Antibody design against an AraC effector-binding domain-containing protein

What should an antibody place against an arginine that sits on an exposed loop, with more arginines close by? That residue is the most distinctive feature of this site on the target, an AraC effector-binding domain-containing protein. The binder is an antibody Fv, a heavy and a light variable domain. Every structure and every binding outcome here is computed; nothing was measured in a laboratory.

Target sequence: MVDGPRIVSKPASHYVGIRVVTPFRGMFAVRDKLMNELYAWLDRRSVPDIGPTFFRLHVIDMDGPMDVEVGVVTQEALEGDDRVRAGVLPAGRYAGLTYVNHARRANRTLLEWVRDNGITFDRWDGAAGDHFACRYEAYLTDPRSERMKTKWRVELNILLADDSA

Starting design: VH: EVKLVESGGGLVQPGGSLSLSCAASGFDFSGYYMTWVRQPPGKALEWLALIDDPDNGETTEYSASVKGRFTISRDNSQSILYLQMNALRAEDSATYYCTRSQSEDYDFDYWGQGTTLTVSS VL: DIQMTQSPASLSVSVGETVTITCRATKNVDFYLAWYQQKQGRSPQLLVYAAKYLNDGVPSRFSGSGSGTQFSLRINSLQSEDFGNYYCQHYDYAPYTFGGGTKLEIK

Backbone model:
């Protein structure tokens, strides 16, 4: 099931997360390991009312390493440590869609829709690759409650450029 | 350390059936989707069938050339991949390889040594 | 289904030369393109994944390039151990079809 591409205004969200640099190949296995590490960290601190788990792509470069982060939205800012750090998903307008299964098709659909509608992401080219101000997928189905990834409802979100021409 | 060992190949008559297996070791089999690829003598590689890992629902896909005749399956407790082949034809004569891909990556990073099927009257 | 067209079908070249093999997809496959090497009598081995990344242990004289529908594999300073067959394959969505192959013969 896919809720089609749309633009949604979102408020800022506080989170705690683990950010790593890893090759594109195998990054989803890294995501899964980081989820388990983050959940153990949250459990040790008895953090209540945690929001969706998400996977954030800070830098995408097929020539170099990916800069990625696994996080959990929190109700308020929390103090992290050397490994698990506080962060913010910025407020703004996001292009997004919601899908179940078939992640590659869903991602391609969103990117083609954005292109076809002349929509511009808040992104830039840098020395480390293609930087995104905020690009993430939120797991609306809690991975701790549902192990079957093909049943996960996943929300794609990519922050748009400010259109103040 | 990673091993994929195909077995079960042989000589069969047209219309016959044969089951191939691929024993996997040295990695977490349940974390990988598995694929059968074949190669007729002196010919190109042909993708045949895949089966996803359990977390992705163990869904299957088949090439048009084998759909309805071949069935891919896996035993995750024993780390064995299977290919049941029915209604065999001369053009099914090939070396059959099993190969793996890490879940959600889908490139084929390790291949078995192959097992050979000959379909001949 | 996505079809992969590979060229040339064969090459005869000398050690030390540079060769380029091309691969064309009938539909956009983004970066989901791999290259395999198969020596005579052996199973295929992954050389390149995601169009340009070398698999572990692959010499730097190999390089992949391209995206979308057009891809290339280049071998600089060809070595005697490089002879054999080369295949491209997309892995965007099933069926994950292979190119027809390129036979590389060393003179």

The arginine is Arg25. Residues with the prefix H: or L: belong to the binder's heavy or light chain, and those without a prefix belong to the target. Numbering simply runs along each chain. In the starting design, H:Asp107 and H:Asp109 form salt bridges with Arg25, and L:Tyr49 packs against it. H:Glu104 pairs with Arg31, while L:Asp30 and L:Asp92 pair with Arg108. L:Tyr32 and L:Tyr91 lie on Arg104. At the edge of the site, L:Phe31 and L:Tyr53 cover Met62. Each design below changes the working design, meaning the best one so far.

1. Can an acid stand in for the tyrosine at L:53? The mutation is L:Y53D, in CDR-L2. L:Tyr53 packs on Met62 and Asp63, and its side chain hydrogen-bonds to the backbone of Asp63. Predicted affinity decreases sharply, and the starting design remains the working design. The model finds no dependable placement for the variant, so its contacts cannot be described. A likely reason is that a small, charged side chain cannot replace the ring against Met62.

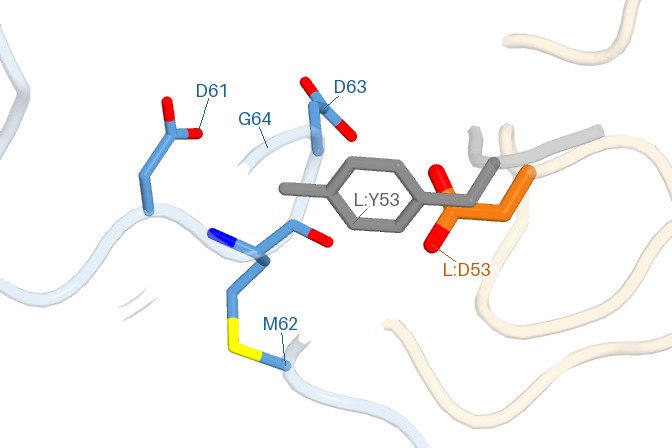
Close-up of L:Y53D with the target's Asp61, Met62, Asp63 and Gly64; the old side chain is gray, the new one orange and the target's residues blue. Here and below, any dashes link polar atoms that lie close in one sampled model; only those that persist from model to model count as bonds in the text.

2. What if the tyrosine beside Arg25 becomes an acid while another light-chain tyrosine grows? This design combines L:Y49E and L:Y93W. L:Tyr49, a framework residue, packs on Arg25; L:Tyr93, in CDR-L3, only grazes Arg108. There is a large drop in predicted affinity, and neither mutation is kept. No reliable pose emerges. Glutamate has the right charge for Arg25 but lacks the ring, which may matter more, though the two mutations cannot be separated.

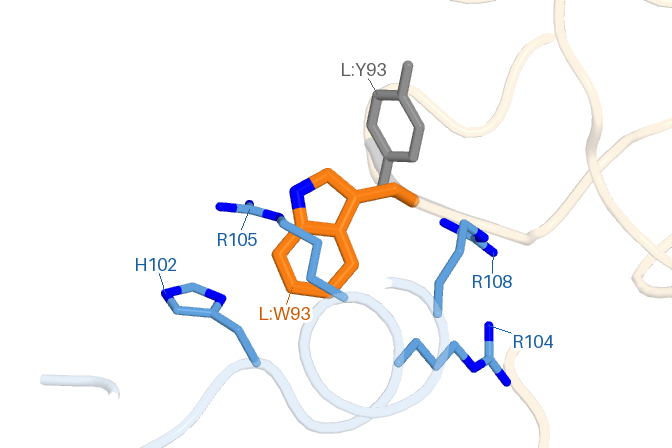
Close-up of L:Y93W, laid onto the earlier design's pose, with the target's His102, Arg104, Arg105 and Arg108.

3. Does a residue without a steady contact tolerate a small polar change? L:A50S adds a hydroxyl in CDR-L2, where L:Ala50 has no lasting contact with the target. Predicted affinity falls steeply, and the alanine stays. The new pose is not trustworthy, and the contacts do not explain the result.

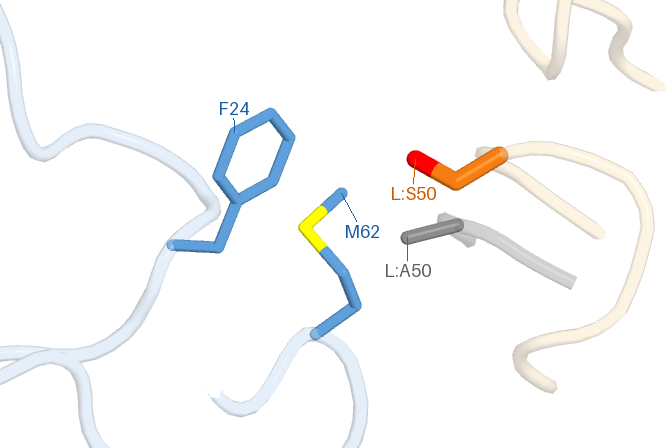
Close-up of L:A50S with the target's Phe24 and Met62.

4. Is a longer acid useful at the center of CDR-H3? The mutation is H:D105E. The side chain of H:Asp105 hydrogen-bonds to the backbone of Gly26, and its own backbone bonds to Arg104. Predicted affinity increases, so H:Glu105 enters the working design. Both hydrogen bonds persist, while one from L:Asn55 to Arg25 disappears. The listed contacts therefore do not account for the gain; perhaps the longer side chain, with its charge unchanged, simply fits better.

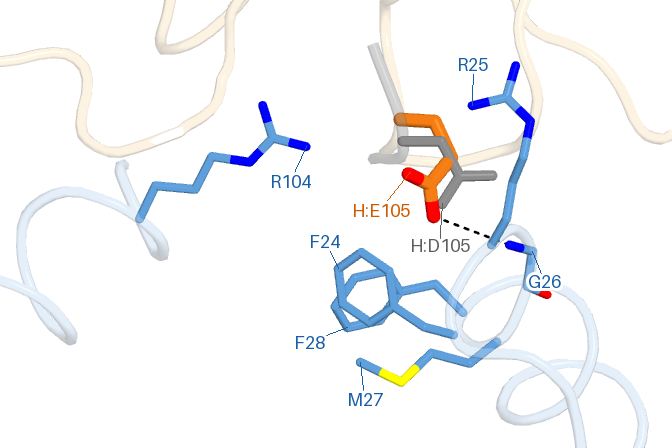
Close-up of H:D105E with the target's Phe24, Arg25, Gly26, Met27, Phe28 and Arg104.

5. How much does the site depend on the binder's acids? Four mutations arrive together: H:G57R, H:E105L, H:D109N and L:Y32E. H:Gly57 grazes Met148, H:Glu105 holds the Gly26 backbone and Arg104, H:Asp109 now lies only lightly against Arg25, and L:Tyr32 packs on Arg104. The outcome is a large decrease in predicted affinity, and all four are dropped. No firm pose results. Losing two heavy-chain acids near arginines probably hurts, but no single mutation can be blamed.

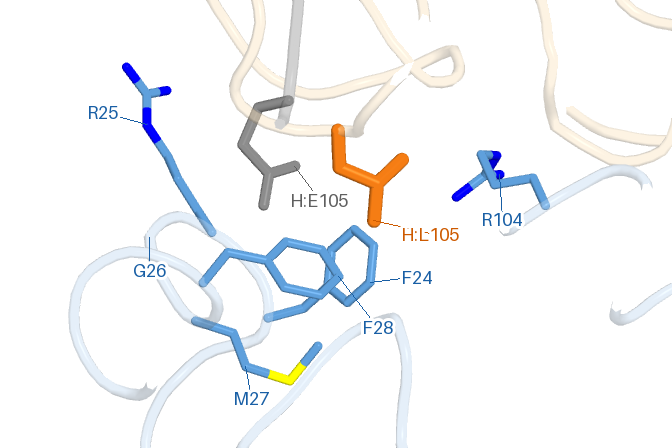
Close-up of H:E105L with the target's Phe24, Arg25, Gly26, Met27, Phe28 and Arg104.

6. Could an arginine replace the tyrosine that covers Arg25? L:Y49R tests this alone, removing a ring that packs on the target's arginine. Predicted affinity decreases greatly; L:Tyr49 is retained. The model cannot place the variant with confidence. Like charges would meet here, but the loss of the ring is the explanation that also fits the earlier glutamate.

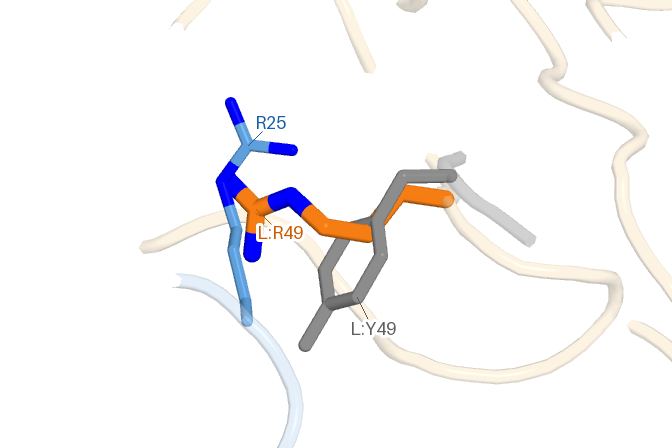
Close-up of L:Y49R with the target's Arg25.

7. Does L:32 need its aromatic side chain? L:Y32P replaces the CDR-L1 tyrosine that packs on Arg104 with proline. Again predicted affinity drops by a wide margin, and the tyrosine remains. There is no dependable pose to read. Proline offers no aromatic face to the target's arginine, which is a plausible cause.

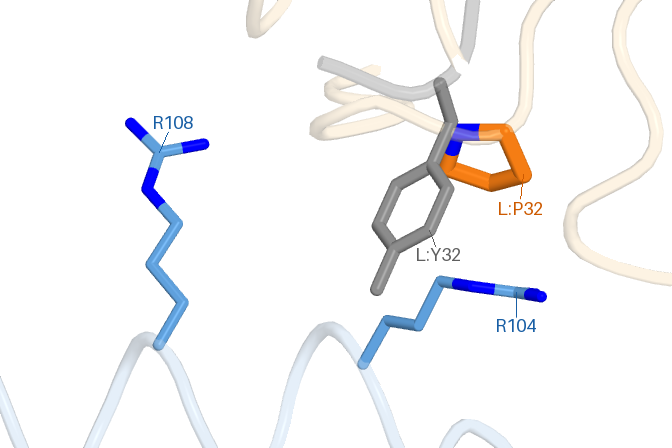
Close-up of L:Y32P with the target's Arg104 and Arg108.

8. Can several polar contacts be exchanged at once? The design carries H:N56H, H:E58G, H:D107Y and L:Y53Q. H:Asn56 packs on Lys149, H:Glu58 has no steady contact, H:Asp107 forms a salt bridge with Arg25, and L:Tyr53 packs on Met62 and Asp63 while hydrogen-bonding to Asp63. Predicted affinity decreases, and the working design stands. The new contacts are unresolved. Removing the negative partner of Arg25 may contribute, but the mutations are not separated.

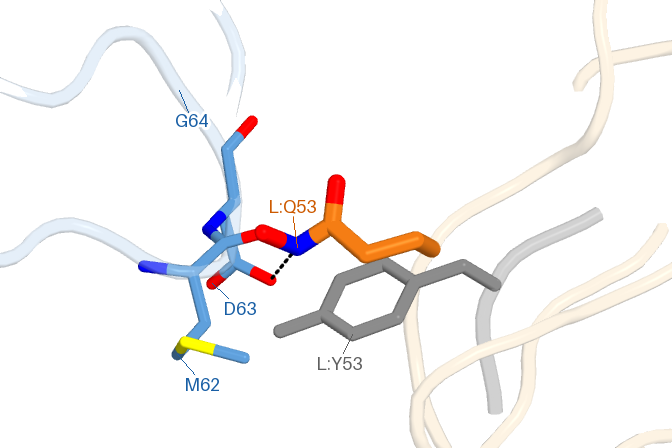
Close-up of L:Y53Q with the target's Met62, Asp63 and Gly64.

9. What happens when the start of CDR-H3 becomes less polar? H:Q102Y and H:E104V are made together. H:Gln102 brushes Arg25 and Gly26. H:Glu104 packs on Phe28, pairs with Arg31 and bonds through its backbone to Arg104, although it also lies near the like-charged Asp32. Predicted affinity is much lower, and both mutations are discarded. The pose is unreliable. Valine cannot offer Arg31 a charge, a likely but unisolated cause.

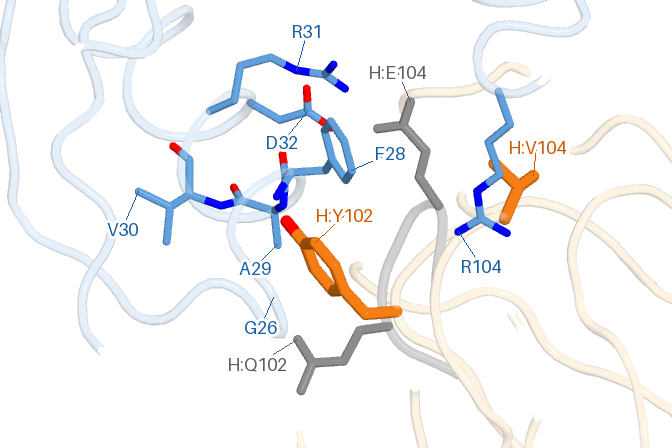
Close-up of H:E104V and H:Q102Y, laid onto the earlier design's pose, with the target's Gly26, Phe28, Ala29, Val30, Arg31, Asp32 and Arg104.

10. Would the shorter acid work at H:105 in a new setting? H:E105D comes with H:S103N, L:Y53W and L:Y91K. H:Ser103 grazes Phe28, H:Glu105 holds the Gly26 backbone and Arg104, L:Tyr53 covers Met62 and Asp63 and hydrogen-bonds to Asp63, and L:Tyr91 bonds to Arg104 through its backbone. Predicted affinity decreases severely, so none is adopted. No convincing pose is available. L:Lys91 would put a positive charge near Arg104, a possible factor among four.

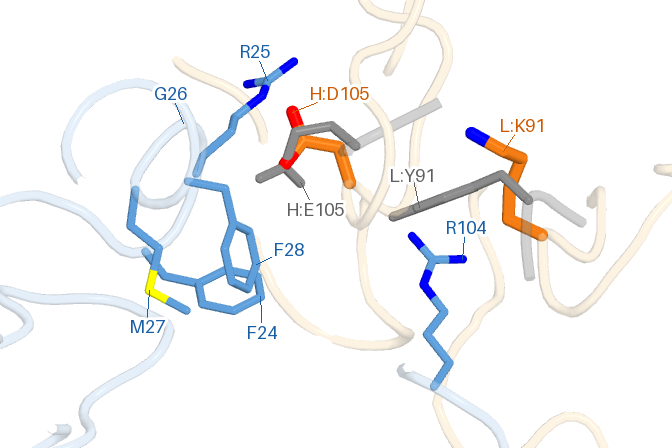
Close-up of H:E105D and L:Y91K with the target's Phe24, Arg25, Gly26, Met27, Phe28 and Arg104.

11. Can a nonpolar side chain without a ring serve at L:53? L:Y53L removes a tyrosine that packs on Met62 and Asp63 and hydrogen-bonds to Asp63. Predicted affinity increases, and L:Leu53 is carried forward. The leucine packs on Phe24 as well as Met62 and Asp63, without the hydrogen bond. Its nonpolar character probably suits Phe24 and Met62.

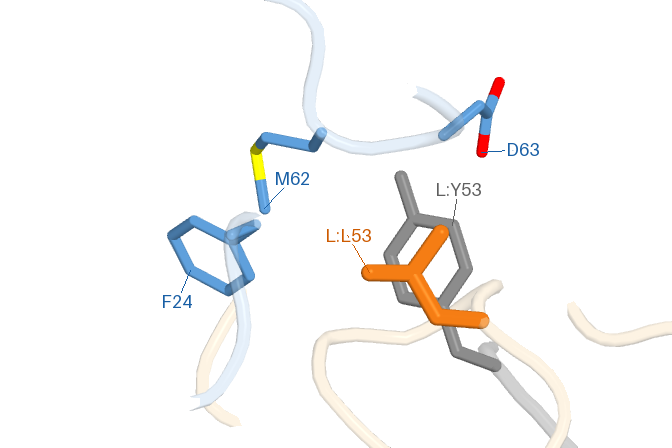
Close-up of L:Y53L with the target's Phe24, Met62 and Asp63.

12. Is there room for another acid facing the arginines? L:Y93E replaces a tyrosine that now has no steady contact. Predicted affinity is essentially unchanged, and the mutation is not carried forward. L:Glu93 does form a salt bridge with Arg105, as their opposite charges allow. That pair may cost about as much as it gives.

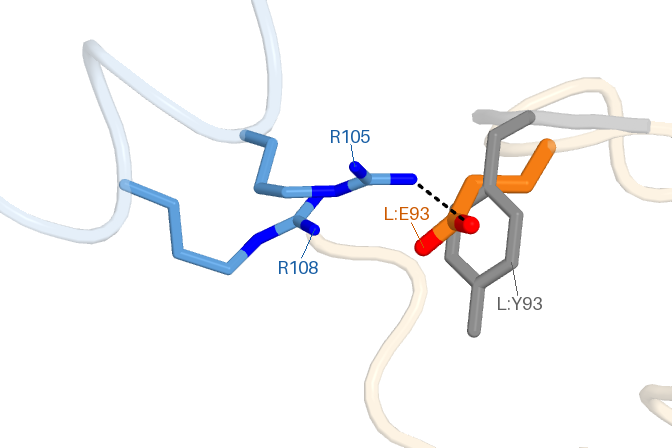
Close-up of L:Y93E with the target's Arg105 and Arg108.

13. What does the same acid do in different company? L:Y93E returns with H:G31S, H:D52L and H:D107E. H:Gly31, H:Asp52 and L:Tyr93 have no lasting contacts, while H:Asp107 pairs with Arg25. Predicted affinity increases, and all four join the working design. H:Glu107 keeps its salt bridge, L:Glu93 pairs with Arg105, H:Leu52 skims Thr150, and H:Ser31 still touches nothing steadily. L:Asn55 regains its hydrogen bond to Arg25, while H:Glu104 loses its backbone bond to Arg104. Complementary charge fits the pattern, but the gain belongs to the group.

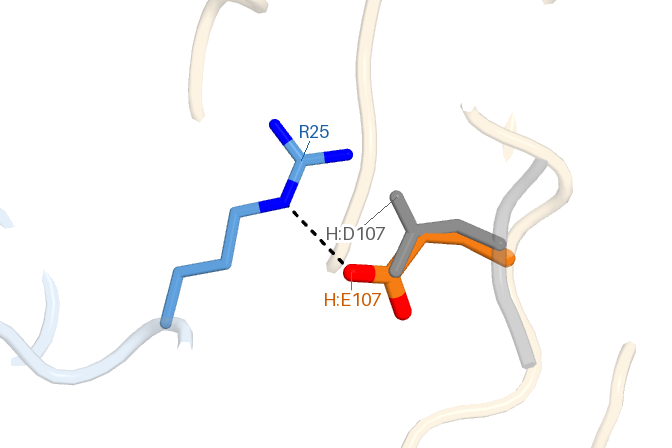
Close-up of H:D107E with the target's Arg25.

14. Can changes at the fringe matter? H:P54K and H:Q102L are paired. H:Pro54 has no steady contact, and H:Gln102 only grazes Arg25 and Gly26. Predicted affinity increases once more, and both mutations are kept. H:Lys54 still lacks a steady contact and H:Leu102 touches the same two residues just as lightly, so the contacts do not explain the gain or show which mutation matters.

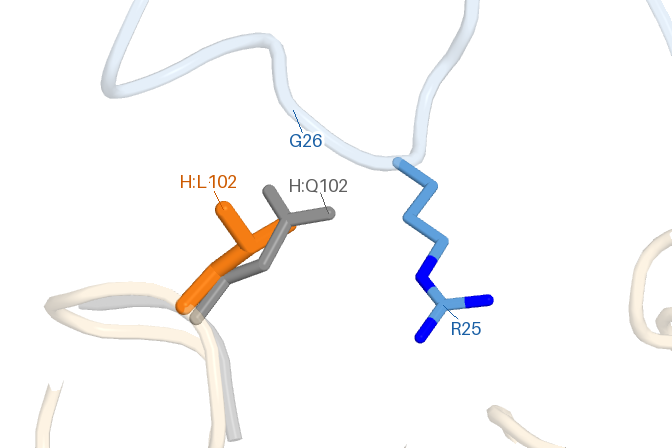
Close-up of H:Q102L with the target's Arg25 and Gly26.

15. Would hydrogen bonds serve L:53 better than nonpolar packing? L:L53S replaces a leucine that packs on Phe24, Met62 and Asp63. Predicted affinity decreases, and the leucine stays. Serine hydrogen-bonds to the backbone of Met62 and to Asp63, but its packing is gone. Those polar bonds apparently do not repay the lost nonpolar contact.

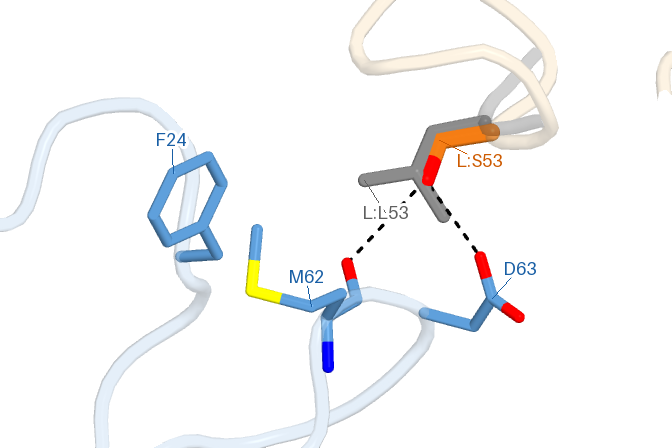
Close-up of L:L53S with the target's Phe24, Met62 and Asp63.

16. How does the site take two new positive charges? The design unites H:L52F, H:N56R, L:Y32K and L:Y91F. H:Leu52 skims Thr150, the side chain of H:Asn56 hydrogen-bonds to the backbone of Lys149, L:Tyr32 packs on Arg104, and L:Tyr91 bonds to Arg104 through its backbone. Predicted affinity decreases strongly, and all four are rejected. The pose is not dependable. Positive charge beside Lys149 and Arg104 is a reasonable suspect, though not an isolated one.

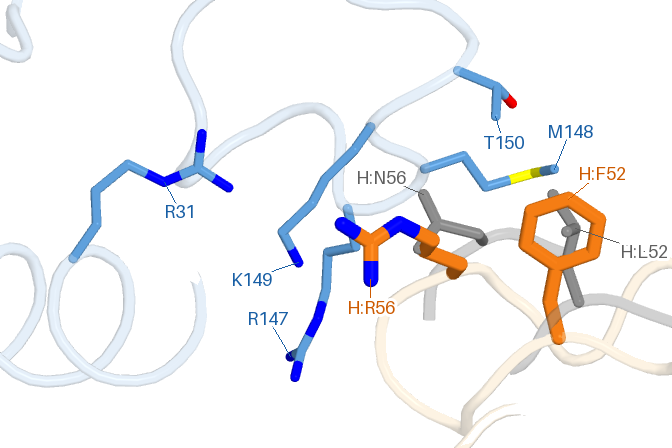
Close-up of H:N56R and H:L52F with the target's Arg31, Arg147, Met148, Lys149 and Thr150.

17. Can a large ring fill the space at H:57? H:G57Y replaces a glycine that merely grazes Met148. Predicted affinity decreases, and the glycine is kept. Yet H:Tyr57 packs on Arg147 and Met148, H:Glu104 bonds to Arg104 through its backbone and pairs with Lys149, and L:Asn28 packs on Arg108. Only the backbone bond from L:Asp92 to Arg104 is lost. The contacts, mostly gains, do not explain the decline.

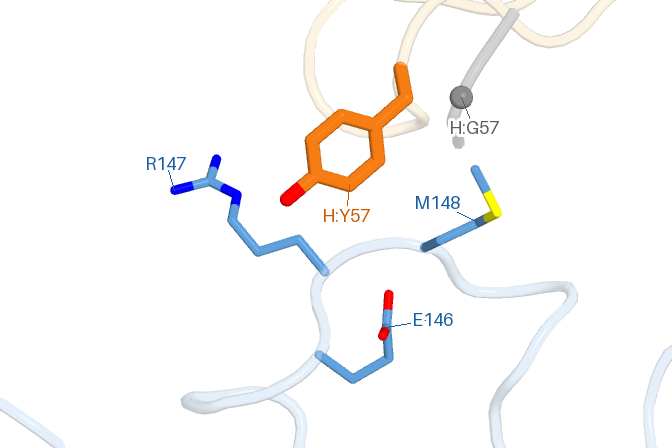
Close-up of H:G57Y with the target's Glu146, Arg147 and Met148.

The overall best is the design that adds H:P54K and H:Q102L to the earlier gains. Its predicted affinity is far higher than that of the starting design.

Final design: VH: EVKLVESGGGLVQPGGSLSLSCAASGFDFSSYYMTWVRQPPGKALEWLALILDKDNGETTEYSASVKGRFTISRDNSQSILYLQMNALRAEDSATYYCTRSLSEEYEFDYWGQGTTLTVSS VL: DIQMTQSPASLSVSVGETVTITCRATKNVDFYLAWYQQKQGRSPQLLVYAAKLLNDGVPSRFSGSGSGTQFSLRINSLQSEDFGNYYCQHYDEAPYTFGGGTKLEIK

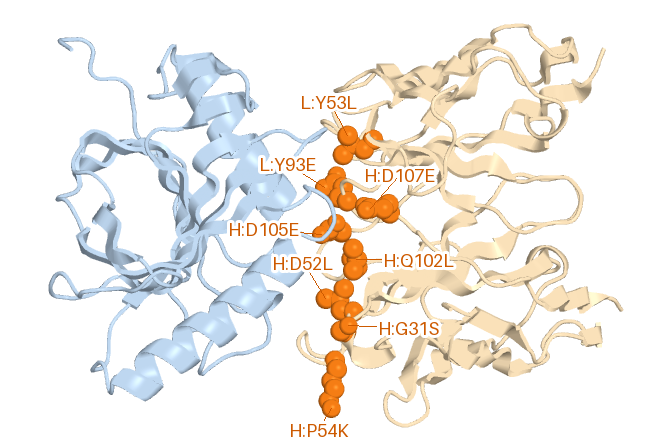
The whole final complex, with the target pale blue, the binder pale orange and the side chains that differ from the start shown as orange spheres.

What does this target want from a binder? Above all, the predictions favor negative charge facing its arginines. In the final design, H:Glu107 and H:Asp109 pair with Arg25, H:Glu104 with Arg31, L:Asp30 and L:Asp92 with Arg108, and L:Glu93 with Arg105. At H:105, glutamate is favored over aspartate. L:Glu93 changes nothing measurable in the model when added alone, so a new salt bridge is no guarantee of a gain.

Aromatic rings also matter. L:Tyr49 on Arg25 and L:Tyr32 on Arg104 are best left alone, since every replacement tried at either position goes with a large predicted loss. At L:53, leucine is favored against Phe24 and Met62; aspartate and serine do worse on their own, while glutamine and tryptophan were tried only in groups.

What is best avoided? Arginine at L:49 is predicted to be harmful, and other positive charges placed near the target's basic residues appear only in failing groups. The predictions also favor keeping H:Gly57 and L:Ala50, although the contacts do not say why. The benefits of the mutations at H:31, H:52, H:54, H:102 and H:107 remain shared within their groups, and testing each one alone would be the natural next question.